The binder, an antibody Fv, covered a surface of a Flavobacterium DUF4178 domain-containing protein made largely of strands, where aromatic side chains lay among charged ones and acidic loops lined the edges. All structures and binding effects described here were computed, and would need to be confirmed by experiment.

Target sequence: MMKINPKIGIDQLVFGMKPNDVVKLYGQPNKQFEDEEQNLIYLYNDQKWRLTFYEDEAFRLGYIISSNPDLILFEKTILAQPINEIQELLNAKKWKPLEIESFDSVDNYFNESNWMIFQVEYGSIIRFELGAVFNDHSDEFEWKFRG

Starting design: VH: QVQLQQSGADLVRPGASVKLSCTASGFGNPSLVVHWVKQRPEQGLEWIGRISLKDGSAKYAPKFQDKATLTADTSSNTAYLQLSSLTSEDTAVYYCGRSFPIESWGQGTTLTVSS VL: DIVMTQSQKLMSTSVGDRVSITCKASQIVGDGVAWYQQKPGQSPKPLIYLGDFLNTGVPDRFTGSGSGTDFTLTINNVQSDDLADYFCLQTLTTPRTFGAGTKLELK

Folding the sequences together gives this model.
């Protein structure tokens, strides 16, 4: 089971980790490349992760995209589940209602405070995204990794 | 995932110019680089070029260097494709896209050039 | 410019079959190939990139293989929802270039 830790990361990943910190935990990625903004991207096939290390944040881990079926949020499996069950779970946790935006066959359900996105097709979650939270008042990311 | 909203369909006369827009909205951590792609039924997909919303730098496919001009407005998170000296060969659907490999695509803008 | 050739324009298949769609680059592109699905009236959707990496959220029945110049998109256990156009894109060098596409239809 792969735990989503809101604002912190997924499994043992913690926002703010450097590439070597991730390699120590999970080994070398199956592929890596620089995106068009010179961020470093790690691809892990087994975990079904795309990890983004922000170039302008000294290559700190800032974004995680995954379709791993073992992802759990508050002890609930999320991939392939009906989005309404996740909405009910989060409402019970007193989270604000997810913001919804639709495009083509896909709906994105968003919680801004935790930078959490559920990508939904035909009512079922097909992809999950988690971002490091940015504090507009301090003009800084809230990095959780301490080294 | 970021949603890309493109300007609506346009009908123009030969010899004119047109400016198509692509605005990022919705949720996600989008690339600051916007790609433009032309699609015609019999010629398939053609990469026009890309522009950075960070610094406005652009790269073009050689075929489009004299046809296309890419610009950006970072304050509105909008990229523009200007096409000049329009001919019937410019009739197509134009897509914008963001993120590697071009992951997020706009809905497309149909341009019709007709006398 | 690198030419990407998809030799089959149209392929007929049946639900449950295994289908392979090929793409050949005119020059070595390493693993720098992505595969897209496009349905009528919709924008392209990425399936595979860097030759064999399954884009996040795409079903495991899609696989990519190949490197260098010869690339294959394989669809296992074809579903009716897989009826679409499929095309490759080389991402190694500028200008980025697309294959002409392969239409997949049911028999």
């Amino acid at each position: 089971m792969m735990k989503i830790n809101p604002k912190i990361g997924i499994d043992q990943l913690v926002f703010g980790m450097k590439p070597n910190d991730v390699v120590k935990l999970y080994g070398q990625p199956n592929k890596q490349f620089e995106d068009e903004e010179q961020n470093l991207i790690y691809l892990y096939n087994d975990q079904k992760w795309r990890l983004t290390f922000y170039e302008d944040e000294a290559f700190r881990l800032g974004y995680i995209i995954s379709s791993n079926p073992d992802l759990i949020l508050f002890e609930k499996t999320i991939l392939a589940q009906p989005i309404n069950e996740i909405q009910e779970l989060l409402n019970a946790k007193k989270w604000k209602p997810l913001e919804i935006e639709s495009f083509d066959s896909v709906d994105n359900y968003f919680n801004e405070s935790n930078w959490m996105i559920f990508q939904v097709e035909y009512g079922s979650i097909i992809r999950f995204e988690l971002g490091a939270v940015f504090n507009d008042h301090s003009d800084e990311f809230e990095w959780k990794f301490r080294g | 995932q970021v949603q890309l909203q493109q300007s609506g369909a346009d009908l123009v006369r030969p010899g004119a110019s047109v400016k198509l827009s692509c605005t990022a909205s919705g949720f996600g951590n989008p690339s600051l680089v916007v790609h433009w792609v032309k699609q015609r039924p019999e010629q398939g997909l053609e990469w026009i070029g890309r522009i950075s919303l960070k610094d406005g730098s652009a790269k073009y496919a050689p075929k489009f260097q004299d046809k296309a001009t890419l610009t950006a407005d970072t304050s509105s998170n909008t990229a523009y494709l200007q096409l000049s000296s329009l001919t019937s060969e410019d009739t197509a659907v134009y897509y914008c896209g963001r993120s590697f490999p071009i992951e997020s695509w706009g809905q497309g803008t149909t341009l019709t050039v007709s006398s | 410019d690198i030419v990407m050739t998809q030799s089959q324009k149209l392929m007929s298949t049946s639900v449950g079959d295994r289908v392979s769609i090929t793409c050949k680059a005119s020059q070595i592109v390493g693993d720098g190939v992505a595969w897209y699905q496009q349905k009528p009236g919709q924008s392209p959707k990425p399936l595979i990139y860097l030759g064999d990496f399954l884009n996040t959220g795409v079903p495991d029945r899609f696989t990519g293989s190949g490197s260098g110049t010869d690339f294959t998109l394989t669809i296992n256990n074809v579903q009716s929802d897989d009826l679409a156009d499929y095309f490759c894109l080389q991402t190694l060098t500028t200008p980025r270039t697309f294959g002409a596409g392969t239409k997949l239809e049911l028999k």

Residues are numbered sequentially along each chain rather than by an antibody scheme. Binder residues are marked heavy or light, and all others belong to the target. Each step was compared with the working design, the best one so far.

Light F53L, in CDR-L2, was predicted to impair binding severely. The phenylalanine had rested against L43 and N45, and with leucine the complex could not be modelled reliably. The broad ring may have supplied a fit that a smaller side chain could not, and it was kept.

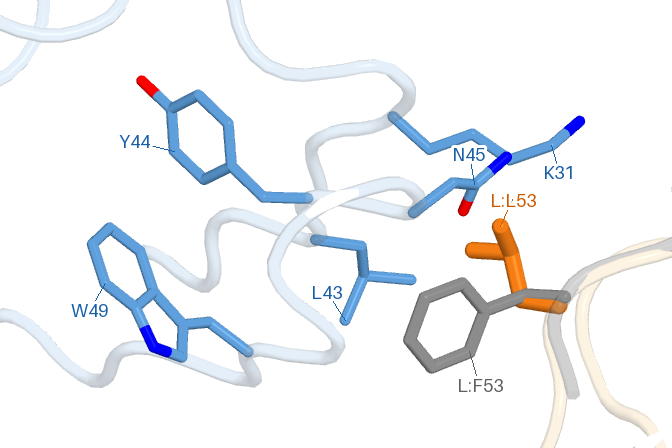
Light F53L near L43 and N45, with the variant overlaid on the earlier pose, the old side chain gray, the new one orange and target residues blue. Throughout, dashed lines are the polar contacts of just the one model drawn; the text follows the consensus of the predictions, so the two can differ.

With heavy F27I, in CDR-H1, predicted binding was reduced. Phenylalanine had spanned E99, E101, F110 and I117, whereas the shorter isoleucine reached only E101 and F110. The backbone hydrogen bond from heavy G26 to E101 also disappeared, and the change was dropped.

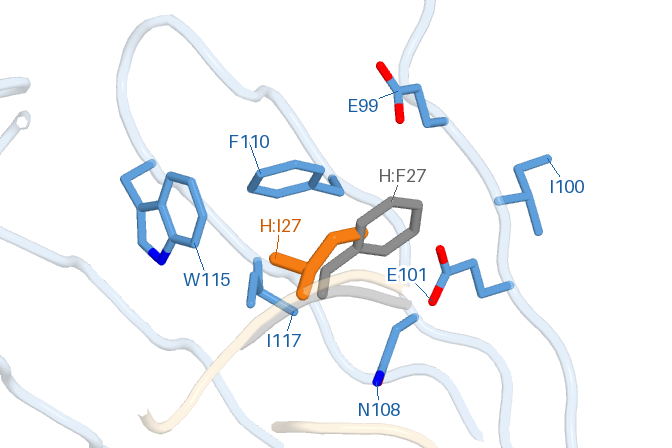
Heavy F27I beside E99, E101, F110 and I117.

Light L50S + T56I, both in CDR-L2, left predicted binding essentially unchanged. Serine kept the backbone hydrogen bond to K31 but lost leucine's contact with F33. Isoleucine added contact with K48 and a backbone hydrogen bond to R127, while heavy F100 lost its bond to R50. The pair was not adopted.

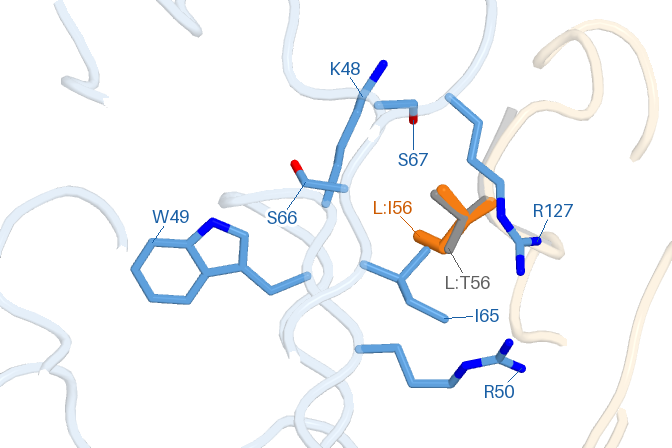
Light T56I among K48, I65, S66, S67 and R127.

Heavy F27M + light F53L was predicted to destabilize the complex greatly, and was discarded. No dependable binding arrangement emerged. Since light F53L had done the same alone, this step revealed little about methionine at heavy 27.

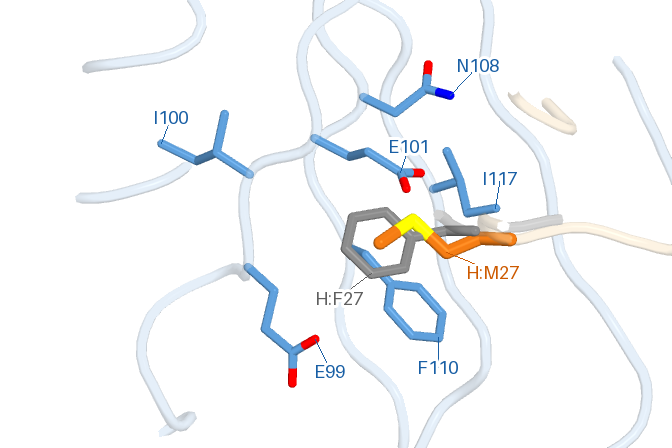
Heavy F27M near E99, E101, F110 and I117.

For light T56I on its own, the predicted effect was strongly positive, and it entered the working design. Threonine had touched I65, S66, S67 and R127. Isoleucine kept these, extended to K48 and W49, and hydrogen-bonded to R127 through its backbone, probably filling the site more completely. The light framework also gained contacts with D104 and Y122. In hindsight, light L50S had apparently cancelled this benefit.

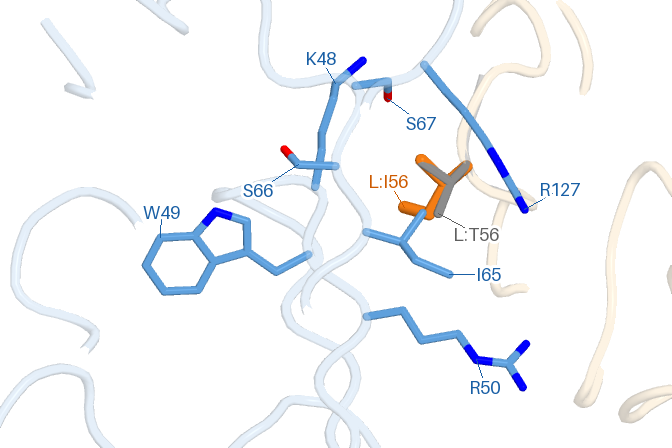
Light T56I with K48, W49, I65, S66, S67 and R127.

Heavy H35K sharply reduced predicted binding. This CDR-H1 histidine had lain against E36 and hydrogen-bonded to it. Lysine might seem a natural partner for glutamate, but the variant yielded no trustworthy model of the complex. The compact ring probably mattered more than added charge, and histidine stayed.

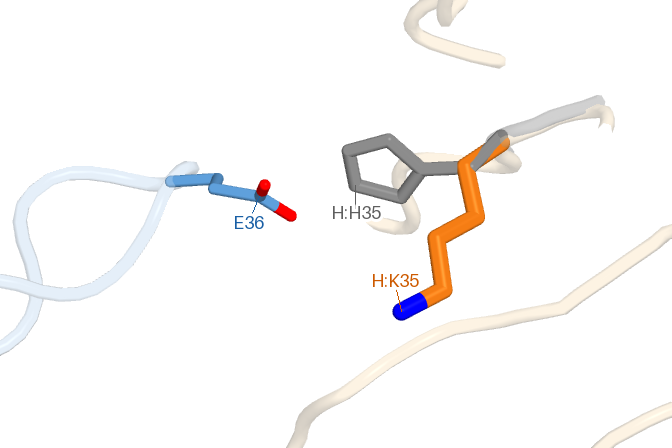
Heavy H35K near E36, with the variant overlaid on the earlier pose.

After heavy N29D, in CDR-H1, predicted binding was about the same. Asparagine had hydrogen-bonded to Y54 and leaned on Y63. Aspartate gave up the Y54 bond but stayed against Y63 and bonded to it through the backbone. This seemingly even trade was not taken up.

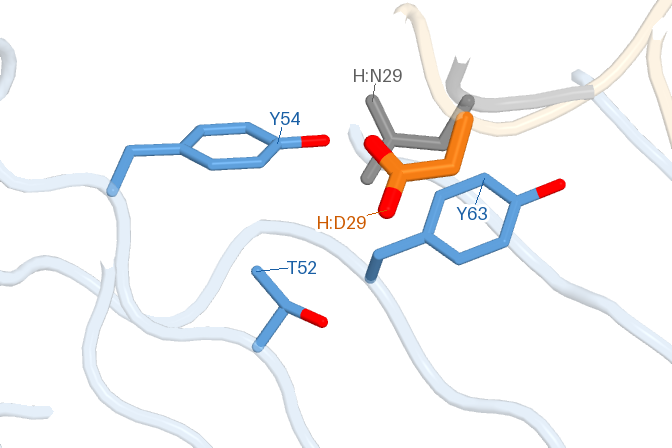
Heavy N29D beside Y54 and Y63.

The predicted effect of heavy N29W was neutral. Tryptophan exchanged the Y54 hydrogen bond and the Y63 contact for packing against Y54 and F141. The position thus seemed to tolerate both charge and bulk without rewarding either, and asparagine remained.

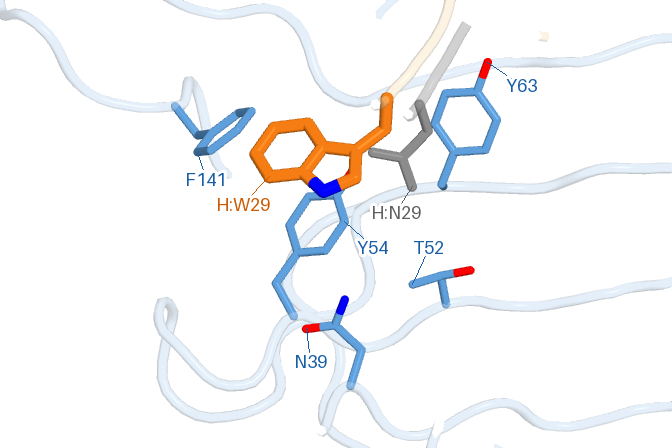
Heavy N29W with Y54, Y63 and F141.

Heavy G28P was predicted to stabilize the complex and was carried forward. Glycine had only grazed the target, while proline settled against W115. Proline also restricts the backbone, which may have held CDR-H1 in a useful shape. Heavy V33 gained packing and a backbone hydrogen bond with E37. Heavy F27 lost its contacts with E99, E101 and F110, so these were evidently dispensable in the new arrangement.

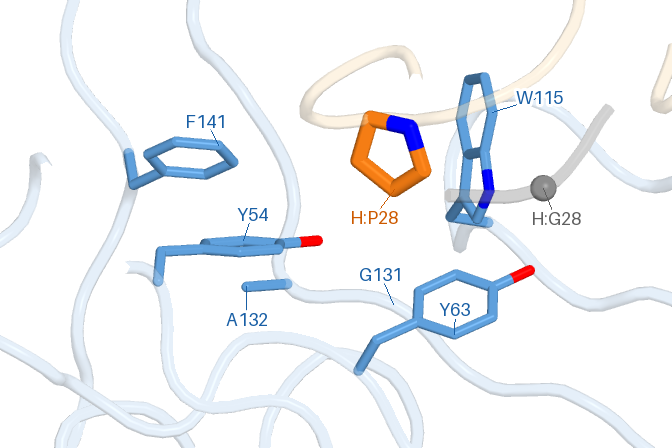
Heavy G28P near Y63 and W115, with the old binder overlaid on the new pose.

Light L50V + D52E was predicted to impair binding and was set aside. Valine still touched K31 but lost the backbone hydrogen bond to it and the contact with F33. Glutamate, despite having aspartate's charge, did not maintain the K31 salt bridge. Hydrogen bonds to R50 from heavy F100 and light Y49 also vanished. Either change could have been responsible.

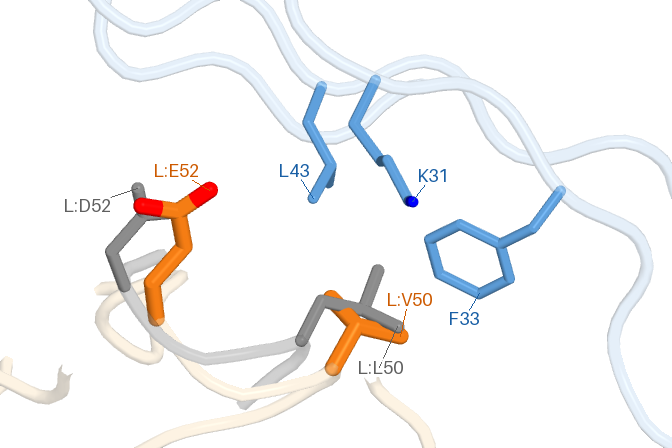
Light L50V + D52E near K31, F33 and L43.

Light I56N made no appreciable difference to predicted binding, so isoleucine was retained. Asparagine lost the W49 contact but hydrogen-bonded to S67 and the K48 backbone, and preserved the backbone bond to R127. Polar bonds could apparently replace some nonpolar packing here. Unlike threonine, both residues reached K48 and bonded to R127.

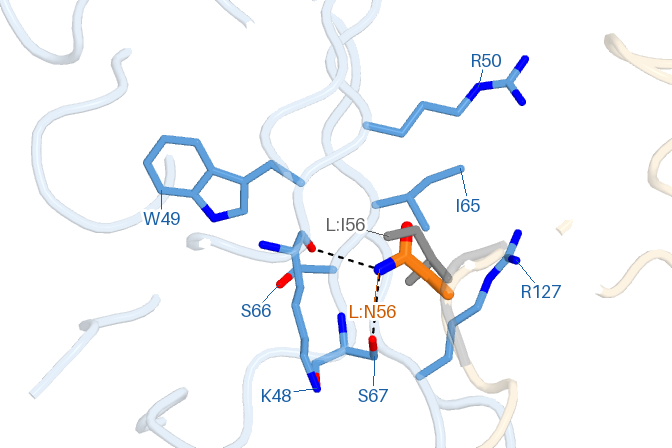
Light I56N among K48, W49, S67 and R127.

With heavy P30R + L32Y, predicted binding was improved, and both CDR-H1 changes joined the working design. Proline had made no lasting contact, whereas arginine lay along Y54 and F141 and formed salt bridges with D56 and E57. Its long, positively tipped side chain suited an aromatic patch bordered by acids. Tyrosine kept leucine's contact with E37 and added a backbone hydrogen bond to it. Neither change was tried alone, so their shares of the gain were unknown.

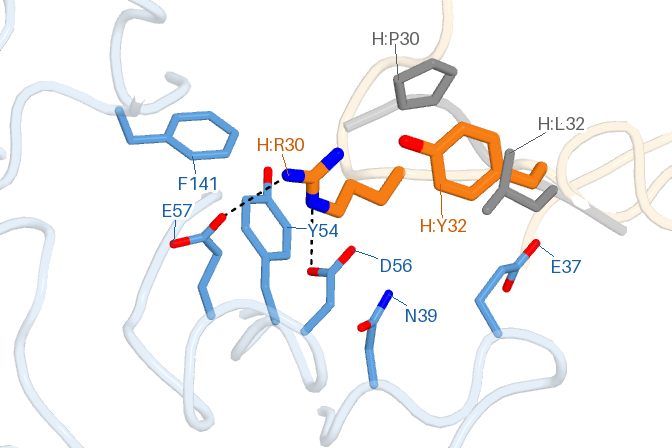
Heavy P30R + L32Y with E37, Y54, D56, E57 and F141.

Heavy S99T + light Y49L left predicted binding much as it was. The CDR-H3 serine and the framework tyrosine had each hydrogen-bonded to R50, and the tyrosine had also met L43. Their replacements only brushed these residues. The contacts did not explain why this cost so little, and the pair was not kept.

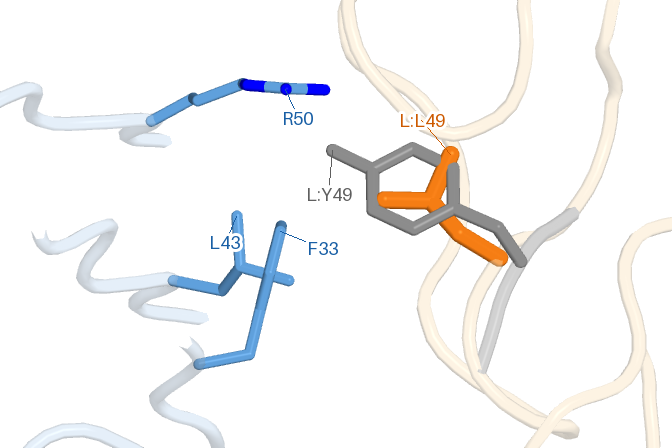
Light Y49L near F33, L43 and R50.

The predicted effect of light F53I was negative. Isoleucine held on to L43 and touched K31 but lost N45, and hydrogen bonds from heavy S99 to R50 and heavy V2 to E101 disappeared. Both aliphatic replacements had now fallen short, suggesting a preference for the flat aromatic ring, which stayed.

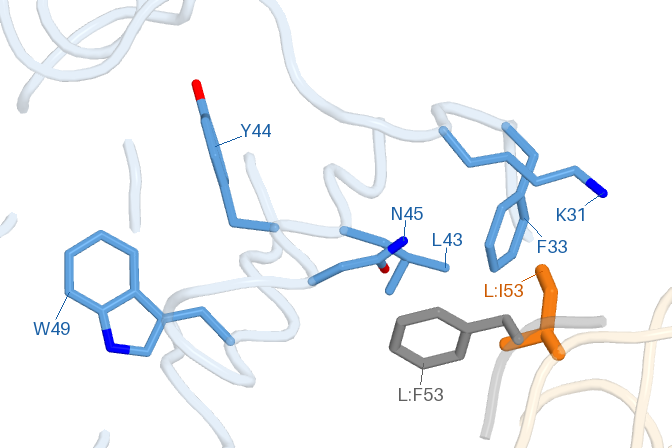
Light F53I beside K31, L43 and N45.

Light D52Y + N55T was predicted to destabilize the complex and was rejected. Tyrosine could not replace aspartate's salt bridge to K31, and light L50 lost its backbone bond to that lysine. Position 55 barely reached R127 with either side chain. A weaker hold on K31 was a plausible cause, though the changes were not separated.

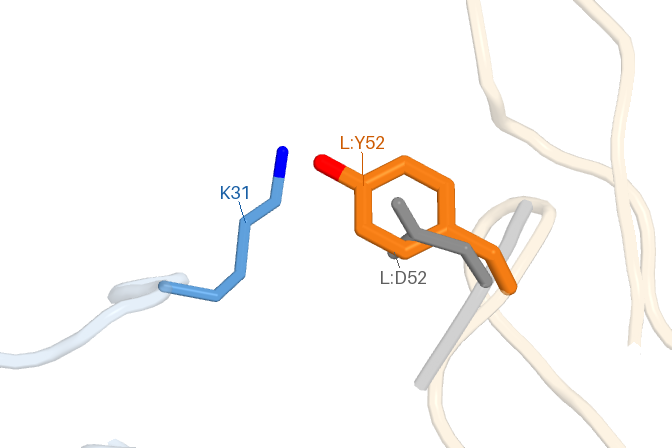
Light D52Y near K31.

Heavy F100Y, in CDR-H3, left predicted binding effectively unchanged. Both rings sat against F33, and both residues made the backbone hydrogen bond to R50. The extra hydroxyl found no evident partner, and phenylalanine was kept.

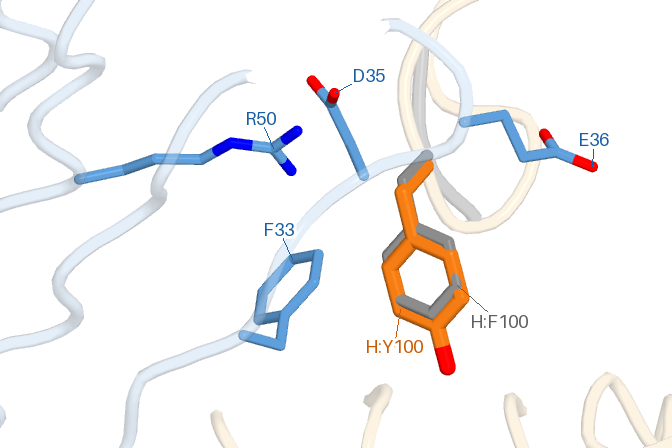
Heavy F100Y with F33 and R50.

The best design overall carried heavy G28P + P30R + L32Y and light T56I. Its predicted binding was greatly improved over the start, and its interface was modelled with confidence.

Final design: VH: QVQLQQSGADLVRPGASVKLSCTASGFPNRSYVVHWVKQRPEQGLEWIGRISLKDGSAKYAPKFQDKATLTADTSSNTAYLQLSSLTSEDTAVYYCGRSFPIESWGQGTTLTVSS VL: DIVMTQSQKLMSTSVGDRVSITCKASQIVGDGVAWYQQKPGQSPKPLIYLGDFLNIGVPDRFTGSGSGTDFTLTINNVQSDDLADYFCLQTLTTPRTFGAGTKLELK

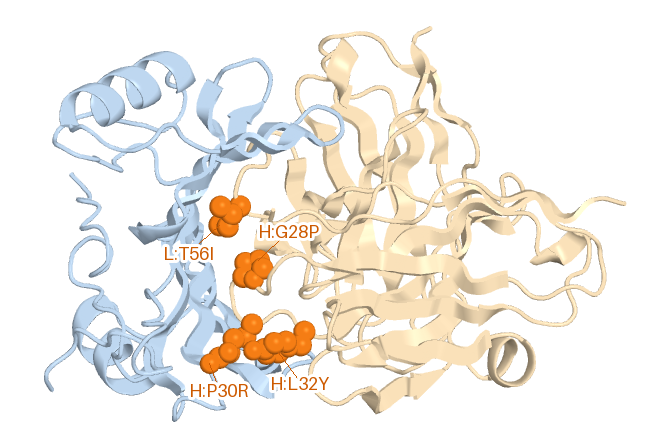
The whole final complex, with the target pale blue, the binder pale orange and side chains that differ from the start shown as orange spheres.

For this target, the predictions favored an interface carried by CDR-L2 and CDR-H1. On the light chain, they favored phenylalanine at 53 against L43 and N45, and a residue at 56 that reached K48 and bonded to R127 through its backbone, with isoleucine and asparagine serving about equally. Leucine at 50 and aspartate at 52 were best left around K31, although the evidence came from paired changes.

On the heavy chain, they favored proline at 28 against W115, arginine at 30 toward D56 and E57 together with tyrosine at 32 beside E37, and histidine at 35 against E36. Heavy 29 accepted varied side chains, and heavy 100 accepted either phenylalanine or tyrosine against F33. The predictions argued against aliphatic residues at light 53, lysine at heavy 35, isoleucine at heavy 27 in the starting loop, and combinations that broke the salt bridge from light 52 to K31.